Mutating a nanobody against a TetR family regulator

The target is a bacterial regulatory protein of the TetR family, from Actinomycetes.

Target sequence: MVVQEATLLEVATRTLLAQPSASLGEIAEAAGISRTTLHARFPTREALLAAMAHDAMDVIETVYAGSGLDSDAPVESVLGRVVDGILPLGPRVEFLLRERSLDTQTSVTERYDRLDAPLIGYLERAQSRGELGREIPAWWIAWALLGTVHTAWEAVADGRLAVRDAPRLILAILLNGIRP

Starting nanobody, numbered sequentially: QVQLVESGGGSVQAGGSLRLSCVASGDTFSIYGMGWFRQAPGKEREGVAALRTGSGTTYYADSVKGRFTVSLDNAKNTVYLQMNSLKPEDTALYYCAASTFRFYLRLYPDVYAYWGQGTQVTVSA

This is the structural model for those sequences.
Amino acid sequence: MVVQEATLLEVATRTLLAQPSASLGEIAEAAGISRTTLHARFPTREALLAAMAHDAMDVIETVYAGSGLDSDAPVESVLGRVVDGILPLGPRVEFLLRERSLDTQTSVTERYDRLDAPLIGYLERAQSRGELGREIPAWWIAWALLGTVHTAWEAVADGRLAVRDAPRLILAILLNGIRP
Amino acid sequence: QVQLVESGGGSVQAGGSLRLSCVASGDTFSIYGMGWFRQAPGKEREGVAALRTGSGTTYYADSVKGRFTVSLDNAKNTVYLQMNSLKPEDTALYYCAASTFRFYLRLYPDVYAYWGQGTQVTVSA
Repeated sequence: MVVQEATLLEVATRTLLAQPSASLGEIAEAAGISRTTLHARFPTREALLAAMAHDAMDVIETVYAGSGLDSDAPVESVLGRVVDGILPLGPRVEFLLRERSLDTQTSVTERYDRLDAPLIGYLERAQSRGELGREIPAWWIAWALLGTVHTAWEAVADGRLAVRDAPRLILAILLNGIRP
Repeated sequence: QVQLVESGGGSVQAGGSLRLSCVASGDTFSIYGMGWFRQAPGKEREGVAALRTGSGTTYYADSVKGRFTVSLDNAKNTVYLQMNSLKPEDTALYYCAASTFRFYLRLYPDVYAYWGQGTQVTVSA
């Protein structure tokens, strides 16, 4: 049975978050494939983890590409699209945050350093045109936004926040804190 | 909690080489990047080179690419800056810096929490 790599990697992500000690055999079972099939695609755990990291970053980059970060559109609309796109990616974001073994892999860490550049660049331009204040550095605004989105995702997953309320609450807190 | 001590500065003629060293001590567990910055008289501090401590990934300012090499000896908690083909415009006080940010290692001073006292590099024409 052939399973799309993206579907396999999404299942692997959720499996490892639910059970950090999950074996490759348990991951294969969750994905509905044999251990042999999984091993043929990812000969080592390190190869699987790296593929999972690149998949997570691919999906995040796709959200950024669709959010208007290369434009001068109003901050509320652009950040609203970022929030809407990133919020459901909580499992992938959590995997990136938790998996420290990836810190030794050049291909992964090079992407870590560039991943949020489009968001930071948009925020810098918004500061330059006066739509945002310049007191707080753009990289900090970006990380505060993404951190708040991740916290909201955890609250939604815990049943303490309705998913439909999260974007409004995230933007209310952030934009009132970064006004010019 | 982290101390950085630079050494290896000095005077050299244009075209020469120098190697700077920076030893990190203290609670270095949370250091994900180390880098070199410089400040010439009357100018703003600018990033020169940096690397990630885990993967060895390196970043360079355009003005030094091909001439400078940053490297790390993890066993000694020491970062090096090999400076070749030095020019008078490389004259500056060179600072070692360390970053606690696991993501977004860059040549911006704002992302570096710890700083050395600096070592002078002077390049004569």

All structures and binding outcomes here are computational predictions, and none has been measured.

How do Y32D and L105G together affect the starting binder? The variant is predicted to bind far more weakly. The binder's Tyr32, in CDR1, hydrogen-bonds to target Arg100, and its Leu105, in CDR3, bonds through the backbone to target Asp113. Aspartate shortens one side chain and glycine removes the other. No reliable binding pose remains, and either mutation could be responsible.

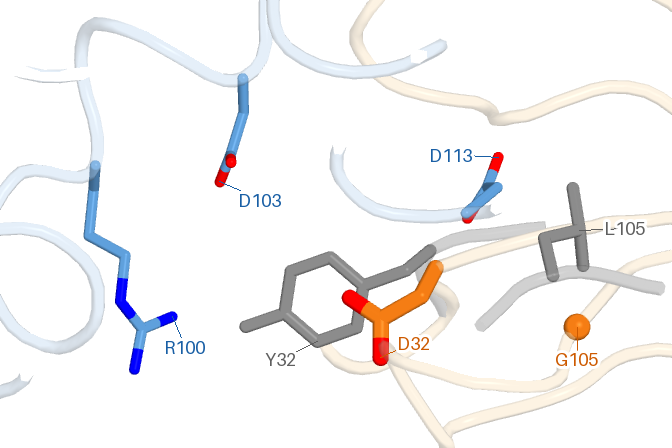
Y32D and L105G are overlaid on the earlier pose near target Arg100 and Asp113, with old side chains gray, new ones orange and target residues blue. Dashes in these pictures mark polar contacts in a single prediction; a bond that most other predictions lack is treated as absent in the text.

Do R52N and Y59F make the nanobody a weaker binder? Yes, much weaker, by prediction. Both CDR2 residues engage target Asp113, Arg52 through a salt bridge and Tyr59 through a hydrogen bond. The variant has no dependable pose, plausibly because removing both the charge and the hydroxyl leaves that carboxylate short of partners.

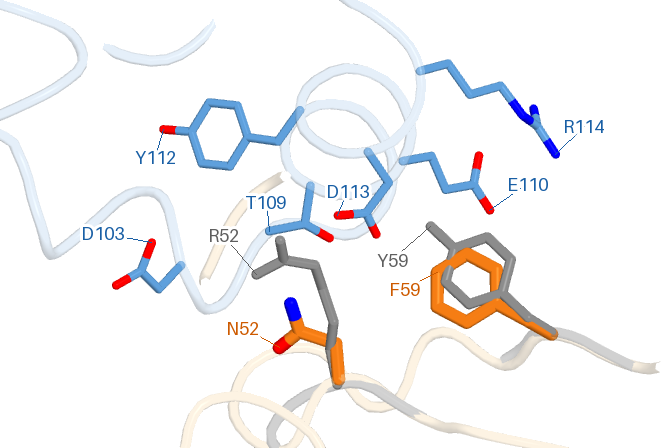
R52N and Y59F are overlaid on the earlier pose near target Thr109 and Asp113.

Does L105I lose or gain affinity relative to the running best? It loses predicted affinity, and its placement becomes uncertain. The binder's Leu105 contacts the target through its backbone, so the contacts do not explain this. Isoleucine branches closer to the backbone and may alter the loop's shape.

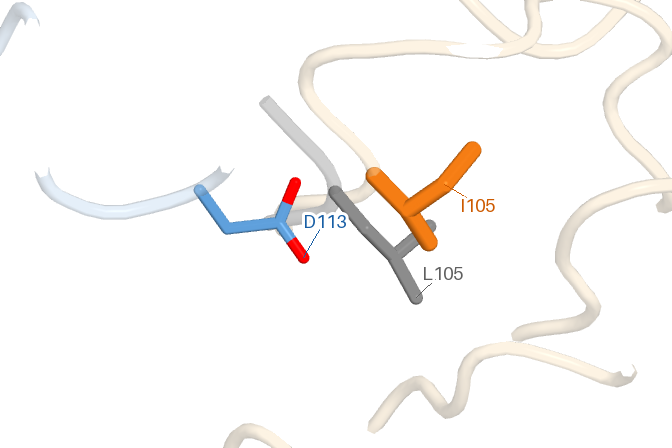
L105I is shown beside target Asp113.

How does Y104W affect the binder? It probably underperforms the running best. Tyr104 in CDR3 rests against the target's helical residues Ile120, Trp139 and Trp143. Tryptophan gives no trustworthy pose, which suggests that its larger ring system fits poorly there.

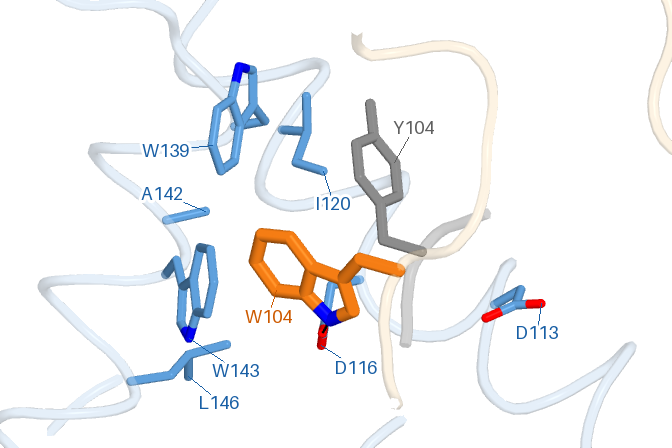
Y104W is shown among target Ile120, Trp139 and Trp143.

Does L105A weaken binding? Yes, the model has it much weaker, with no clear pose. Alanine could still offer the backbone bond to target Asp113. Since isoleucine also falls short, leucine's particular size and shape may help hold CDR3 in position.

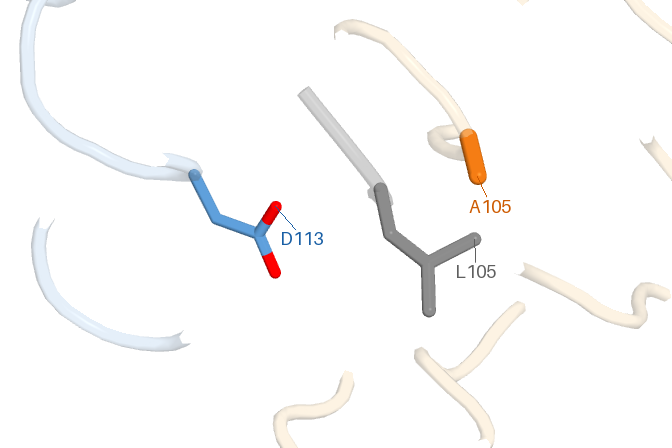
L105A is shown beside target Asp113.

Is affinity lost or gained with S55Y and R102K? A large loss is predicted. The binder's Ser55, in CDR2, hydrogen-bonds to target Asp103, Thr106 and Thr109. Its Arg102, in CDR3, forms a salt bridge with target Asp103 and bonds to the backbone of Leu96, Leu97 and Glu99. Tyrosine adds bulk, and lysine lacks arginine's broad spread of hydrogen-bond donors. Either could explain why no pose is reliable.

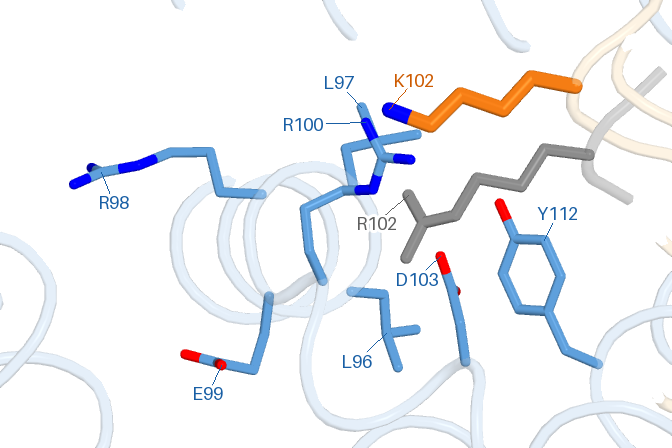
R102K is shown near target Leu96, Leu97, Glu99 and Asp103.

What do R102D and L105R do to the binder? It probably falls far below the running best, and the model cannot place it with confidence. Aspartate at binder position 102 would face target Asp103 and backbone carbonyls with an unfavorable charge. Leu105 is replaced too, so the loss cannot be assigned to charge reversal alone.

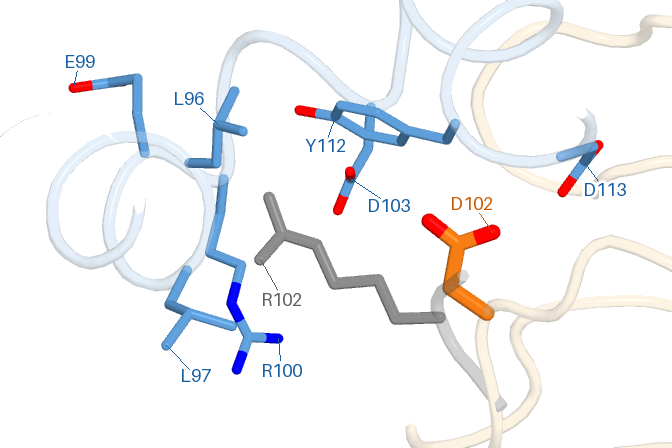
R102D is overlaid on the earlier pose near target Glu99, Arg100 and Asp103.

Is the S55P variant a weaker binder? Yes, a far weaker one in the prediction, with an unresolved pose. The binder's Ser55 uses its backbone as well as its hydroxyl to engage the target stretch from Asp103 to Thr109. Proline has neither a hydroxyl nor a backbone NH, and probably cannot maintain that network.

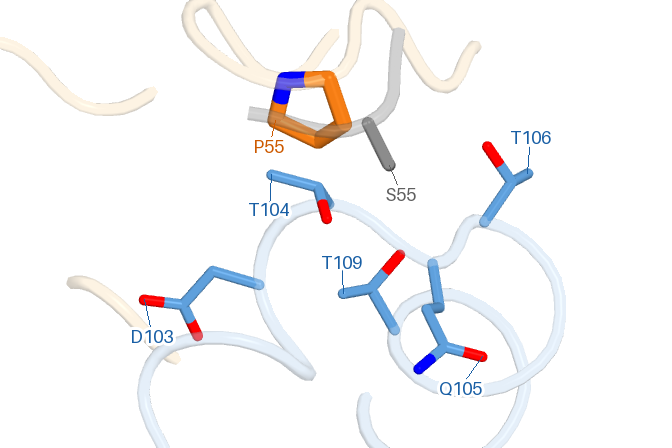
S55P is shown beside target Asp103, Thr106 and Thr109.

Does S55H lose or gain affinity? It is expected to lose a great deal, again without a dependable pose. Histidine can form hydrogen bonds, but the binder's serine nestles against target Thr104 and Thr109. The site seems to need small size as well as polarity.

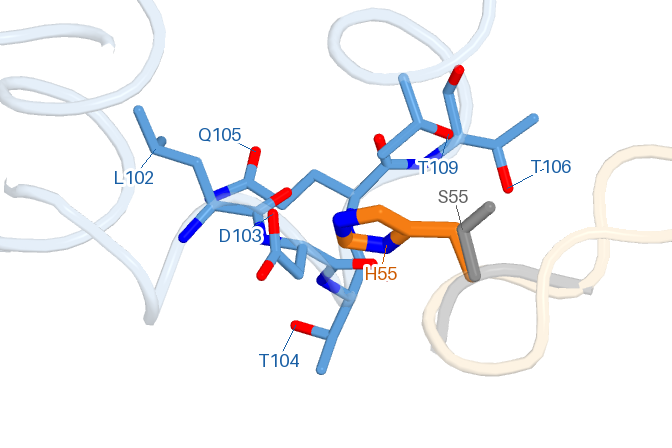
S55H is overlaid on the earlier pose near target Asp103, Thr104 and Thr109.

How does the combination of R52N and S55Q fare? It probably underperforms the running best by a wide margin. Asparagine cannot keep the salt bridge to target Asp113, and glutamine lengthens the side chain facing target Thr109. No convincing pose emerges, and the two effects cannot be separated.

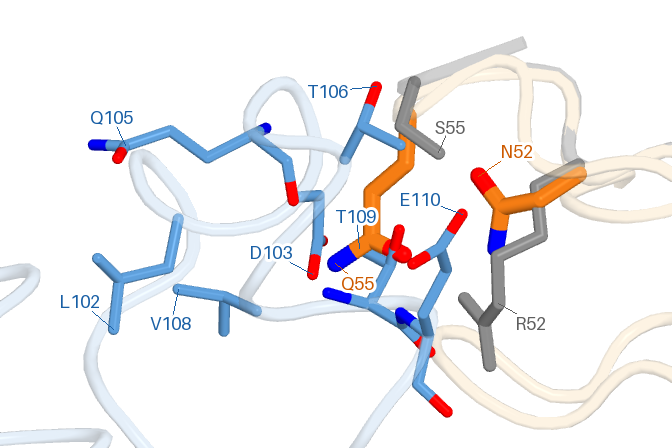
R52N and S55Q are overlaid on the earlier pose near target Asp103, Thr106 and Thr109.

Does D110Y make this a weaker binder? No, it is predicted to be much stronger, and it becomes the running best. The binder's Asp110, in CDR3, touches target Trp139, whereas tyrosine lies against both Trp139 and Trp143. An aromatic ring likely suits these tryptophans better than a carboxylate does.

Other contacts shift too. The binder's Phe101 and Tyr104 leave target Trp139, and Tyr104 trades target Ile120 for Asp116. The binder's Ser55 now reaches target Gln105, and its Phe103 reaches target Leu96.

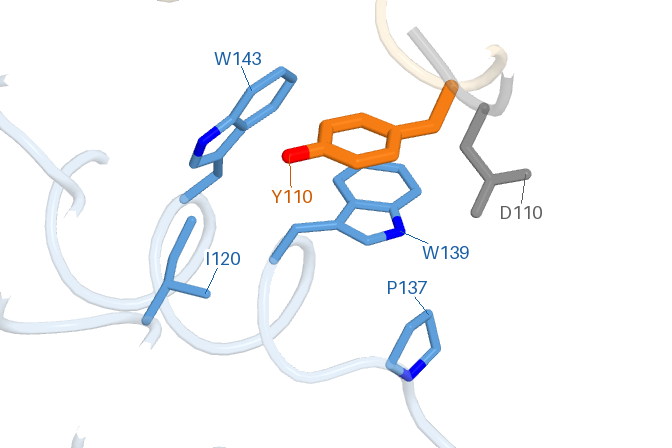
D110Y is shown beside target Trp139 and Trp143.

Does Y59M lose or gain affinity against this new running best? Predicted affinity drops sharply, and the pose becomes uncertain. The binder's Tyr59 both presses against target Asp113 and hydrogen-bonds to it. Methionine has neither ring nor hydroxyl, so this single mutation suggests that the tyrosine matters in its own right.

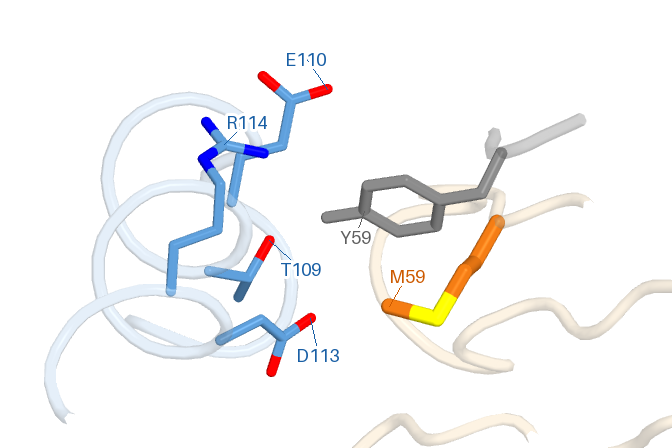
Y59M is shown near target Glu110 and Asp113.

How do Y104F and Y110F affect the binder? It probably falls well short of the running best. Both rings keep their packing, Phe104 against target Asp116 and Trp143, and Phe110 against Trp139 and Trp143. However, binder position 104 loses its backbone bond to target Tyr112, binder Arg102 loses its bond to target Leu96, and binder Ser55 leaves target Gln105. These modest changes do not reveal which missing hydroxyl matters.

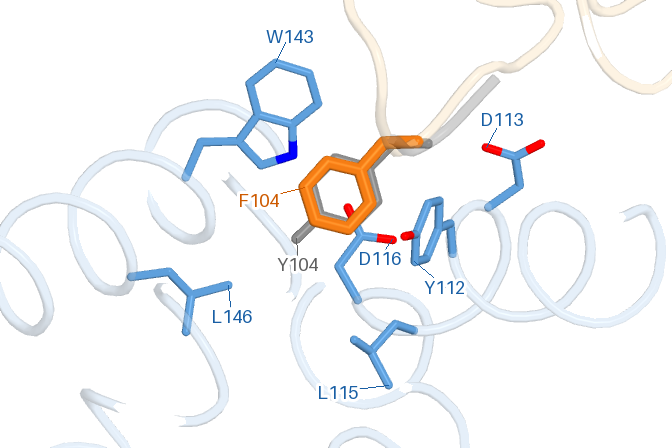
Y104F is shown among target Tyr112, Asp116 and Trp143.

Does T57V weaken the binder? No, the prediction is stronger binding, and the mutation is kept. Thr57 in CDR2 hydrogen-bonds to target Thr109 and touches Glu110. Valine gives up that bond but packs against Thr106 as well as Glu110. A nonpolar fit against this helix appears to be worth more than the hydroxyl.

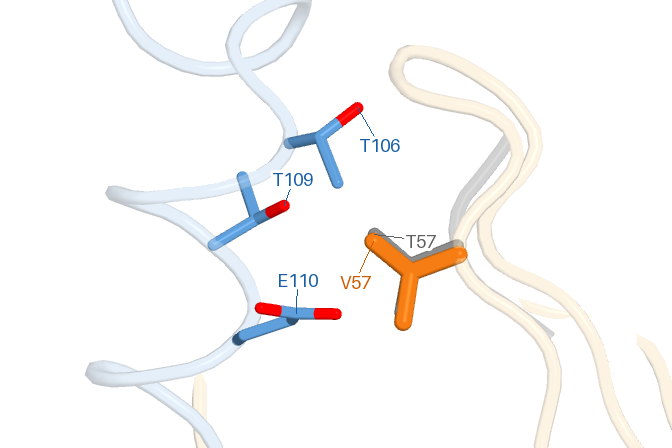
T57V is shown beside target Thr106, Thr109 and Glu110.

Is affinity lost or gained with L107F? Much is lost, according to the model. Neither residue at this CDR3 position touches the target consistently. Yet the binder's Arg106 loses its salt bridge to target Asp116 and its Tyr110 leaves target Trp143, while its Val111 gains contact with target Trp139. The larger ring may act indirectly by rearranging the loop.

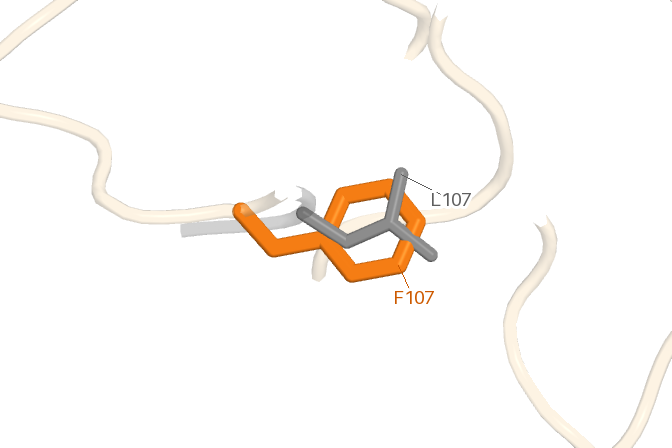
L107F is shown with no target residue close enough to draw.

How do G54A and Y104F compare with the running best? Together they probably outperform it, and both are carried forward. In CDR2, Gly54 only grazes target Asp103 and Thr104, while alanine packs against them. The binder's Phe104 keeps tyrosine's contacts and adds packing on target Leu115 and a backbone bond to Tyr112. Neither mutation can take sole credit. Y104F is tolerated here, however, which casts suspicion on Y110F in the earlier pair.

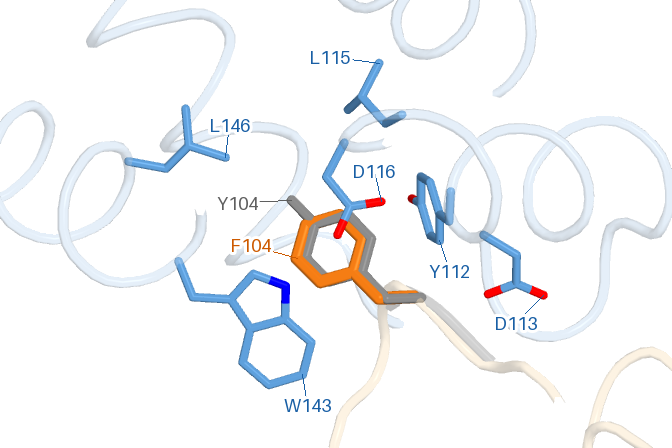
Y104F is shown among target Tyr112, Leu115 and Trp143.

Does R106V make a weaker binder? Yes, it is computed to be far weaker, with no reliable pose. Arg106 in CDR3 forms a salt bridge with target Asp116 and hydrogen-bonds to the backbone of Asp113. Short, neutral valine can replace neither interaction, which likely explains the loss.

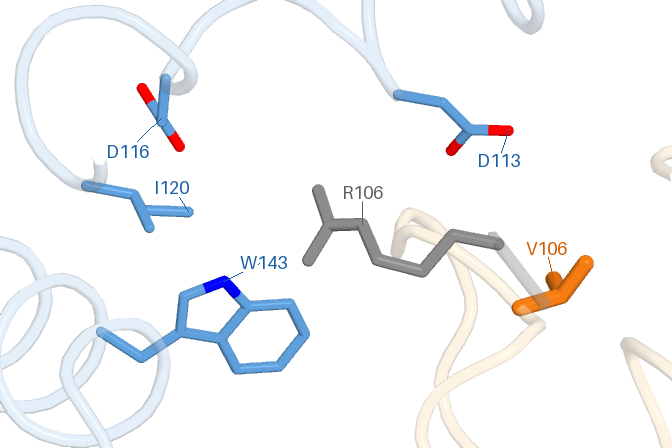
R106V is shown near target Asp113 and Asp116.

Do F101L and R106K lose or gain affinity? They gain predicted affinity, and both are kept. The binder's Leu101 touches target Trp143 as phenylalanine does. Its Lys106 keeps the salt bridge to target Asp116 but drops the bond to Asp113. The contacts do not explain the gain, and neither mutation is tested alone. Set beside R106V, this step suggests that positive charge is what position 106 needs.

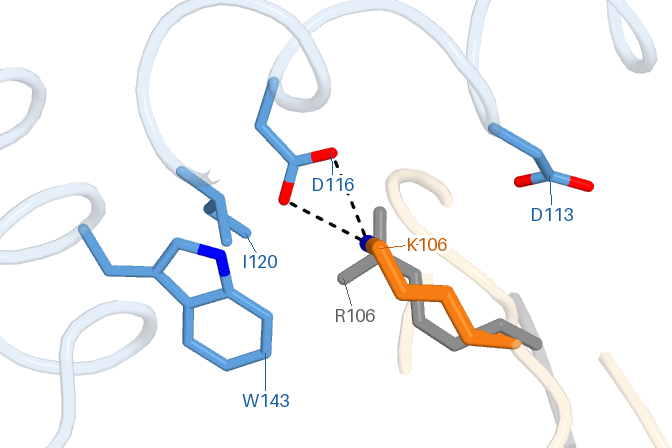
R106K is shown near target Asp113 and Asp116.

The best design overall carries G54A, T57V, F101L, Y104F, R106K and D110Y. It has a confidently modelled interface and is predicted to bind far better than the starting nanobody.

Final sequence: QVQLVESGGGSVQAGGSLRLSCVASGDTFSIYGMGWFRQAPGKEREGVAALRTASGVTYYADSVKGRFTVSLDNAKNTVYLQMNSLKPEDTALYYCAASTLRFFLKLYPYVYAYWGQGTQVTVSA

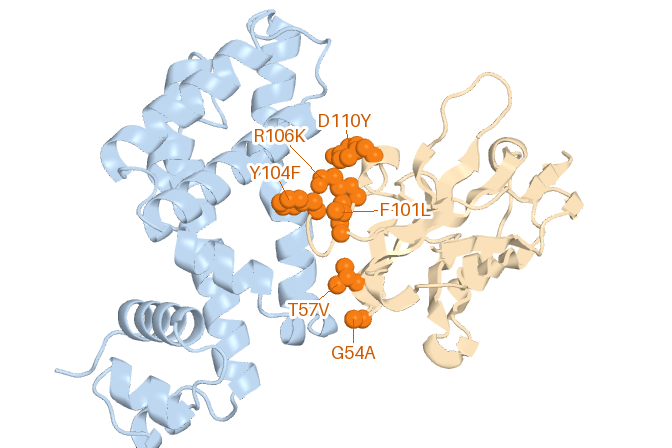
The final complex is shown with the target pale blue, the binder pale orange and the mutated side chains as orange spheres.

What does this target want from a binder? The predictions favor charged and hydrogen-bonding partners for its aspartates: binder Arg102 for Asp103, Arg52 and Tyr59 for Asp113, and lysine or arginine at 106 for Asp116. The evidence for Arg52 and Arg102, and for Tyr32 opposite target Arg100, comes only from paired mutations. Along the target stretch from Asp103 to Glu110, the predictions favor compact binder residues, with serine at 55, valine at 57 and possibly alanine at 54. Against target Trp139 and Trp143 they favor tyrosine at binder position 110, supported by phenylalanine or tyrosine at 104 and a hydrophobic residue at 101.

The predictions argue against bulk or proline at binder position 55, tryptophan at 104, and removing the charge at 106. They also favor keeping the binder's Leu105 and Leu107, which may shape CDR3 even though their side chains make no steady contact with the target.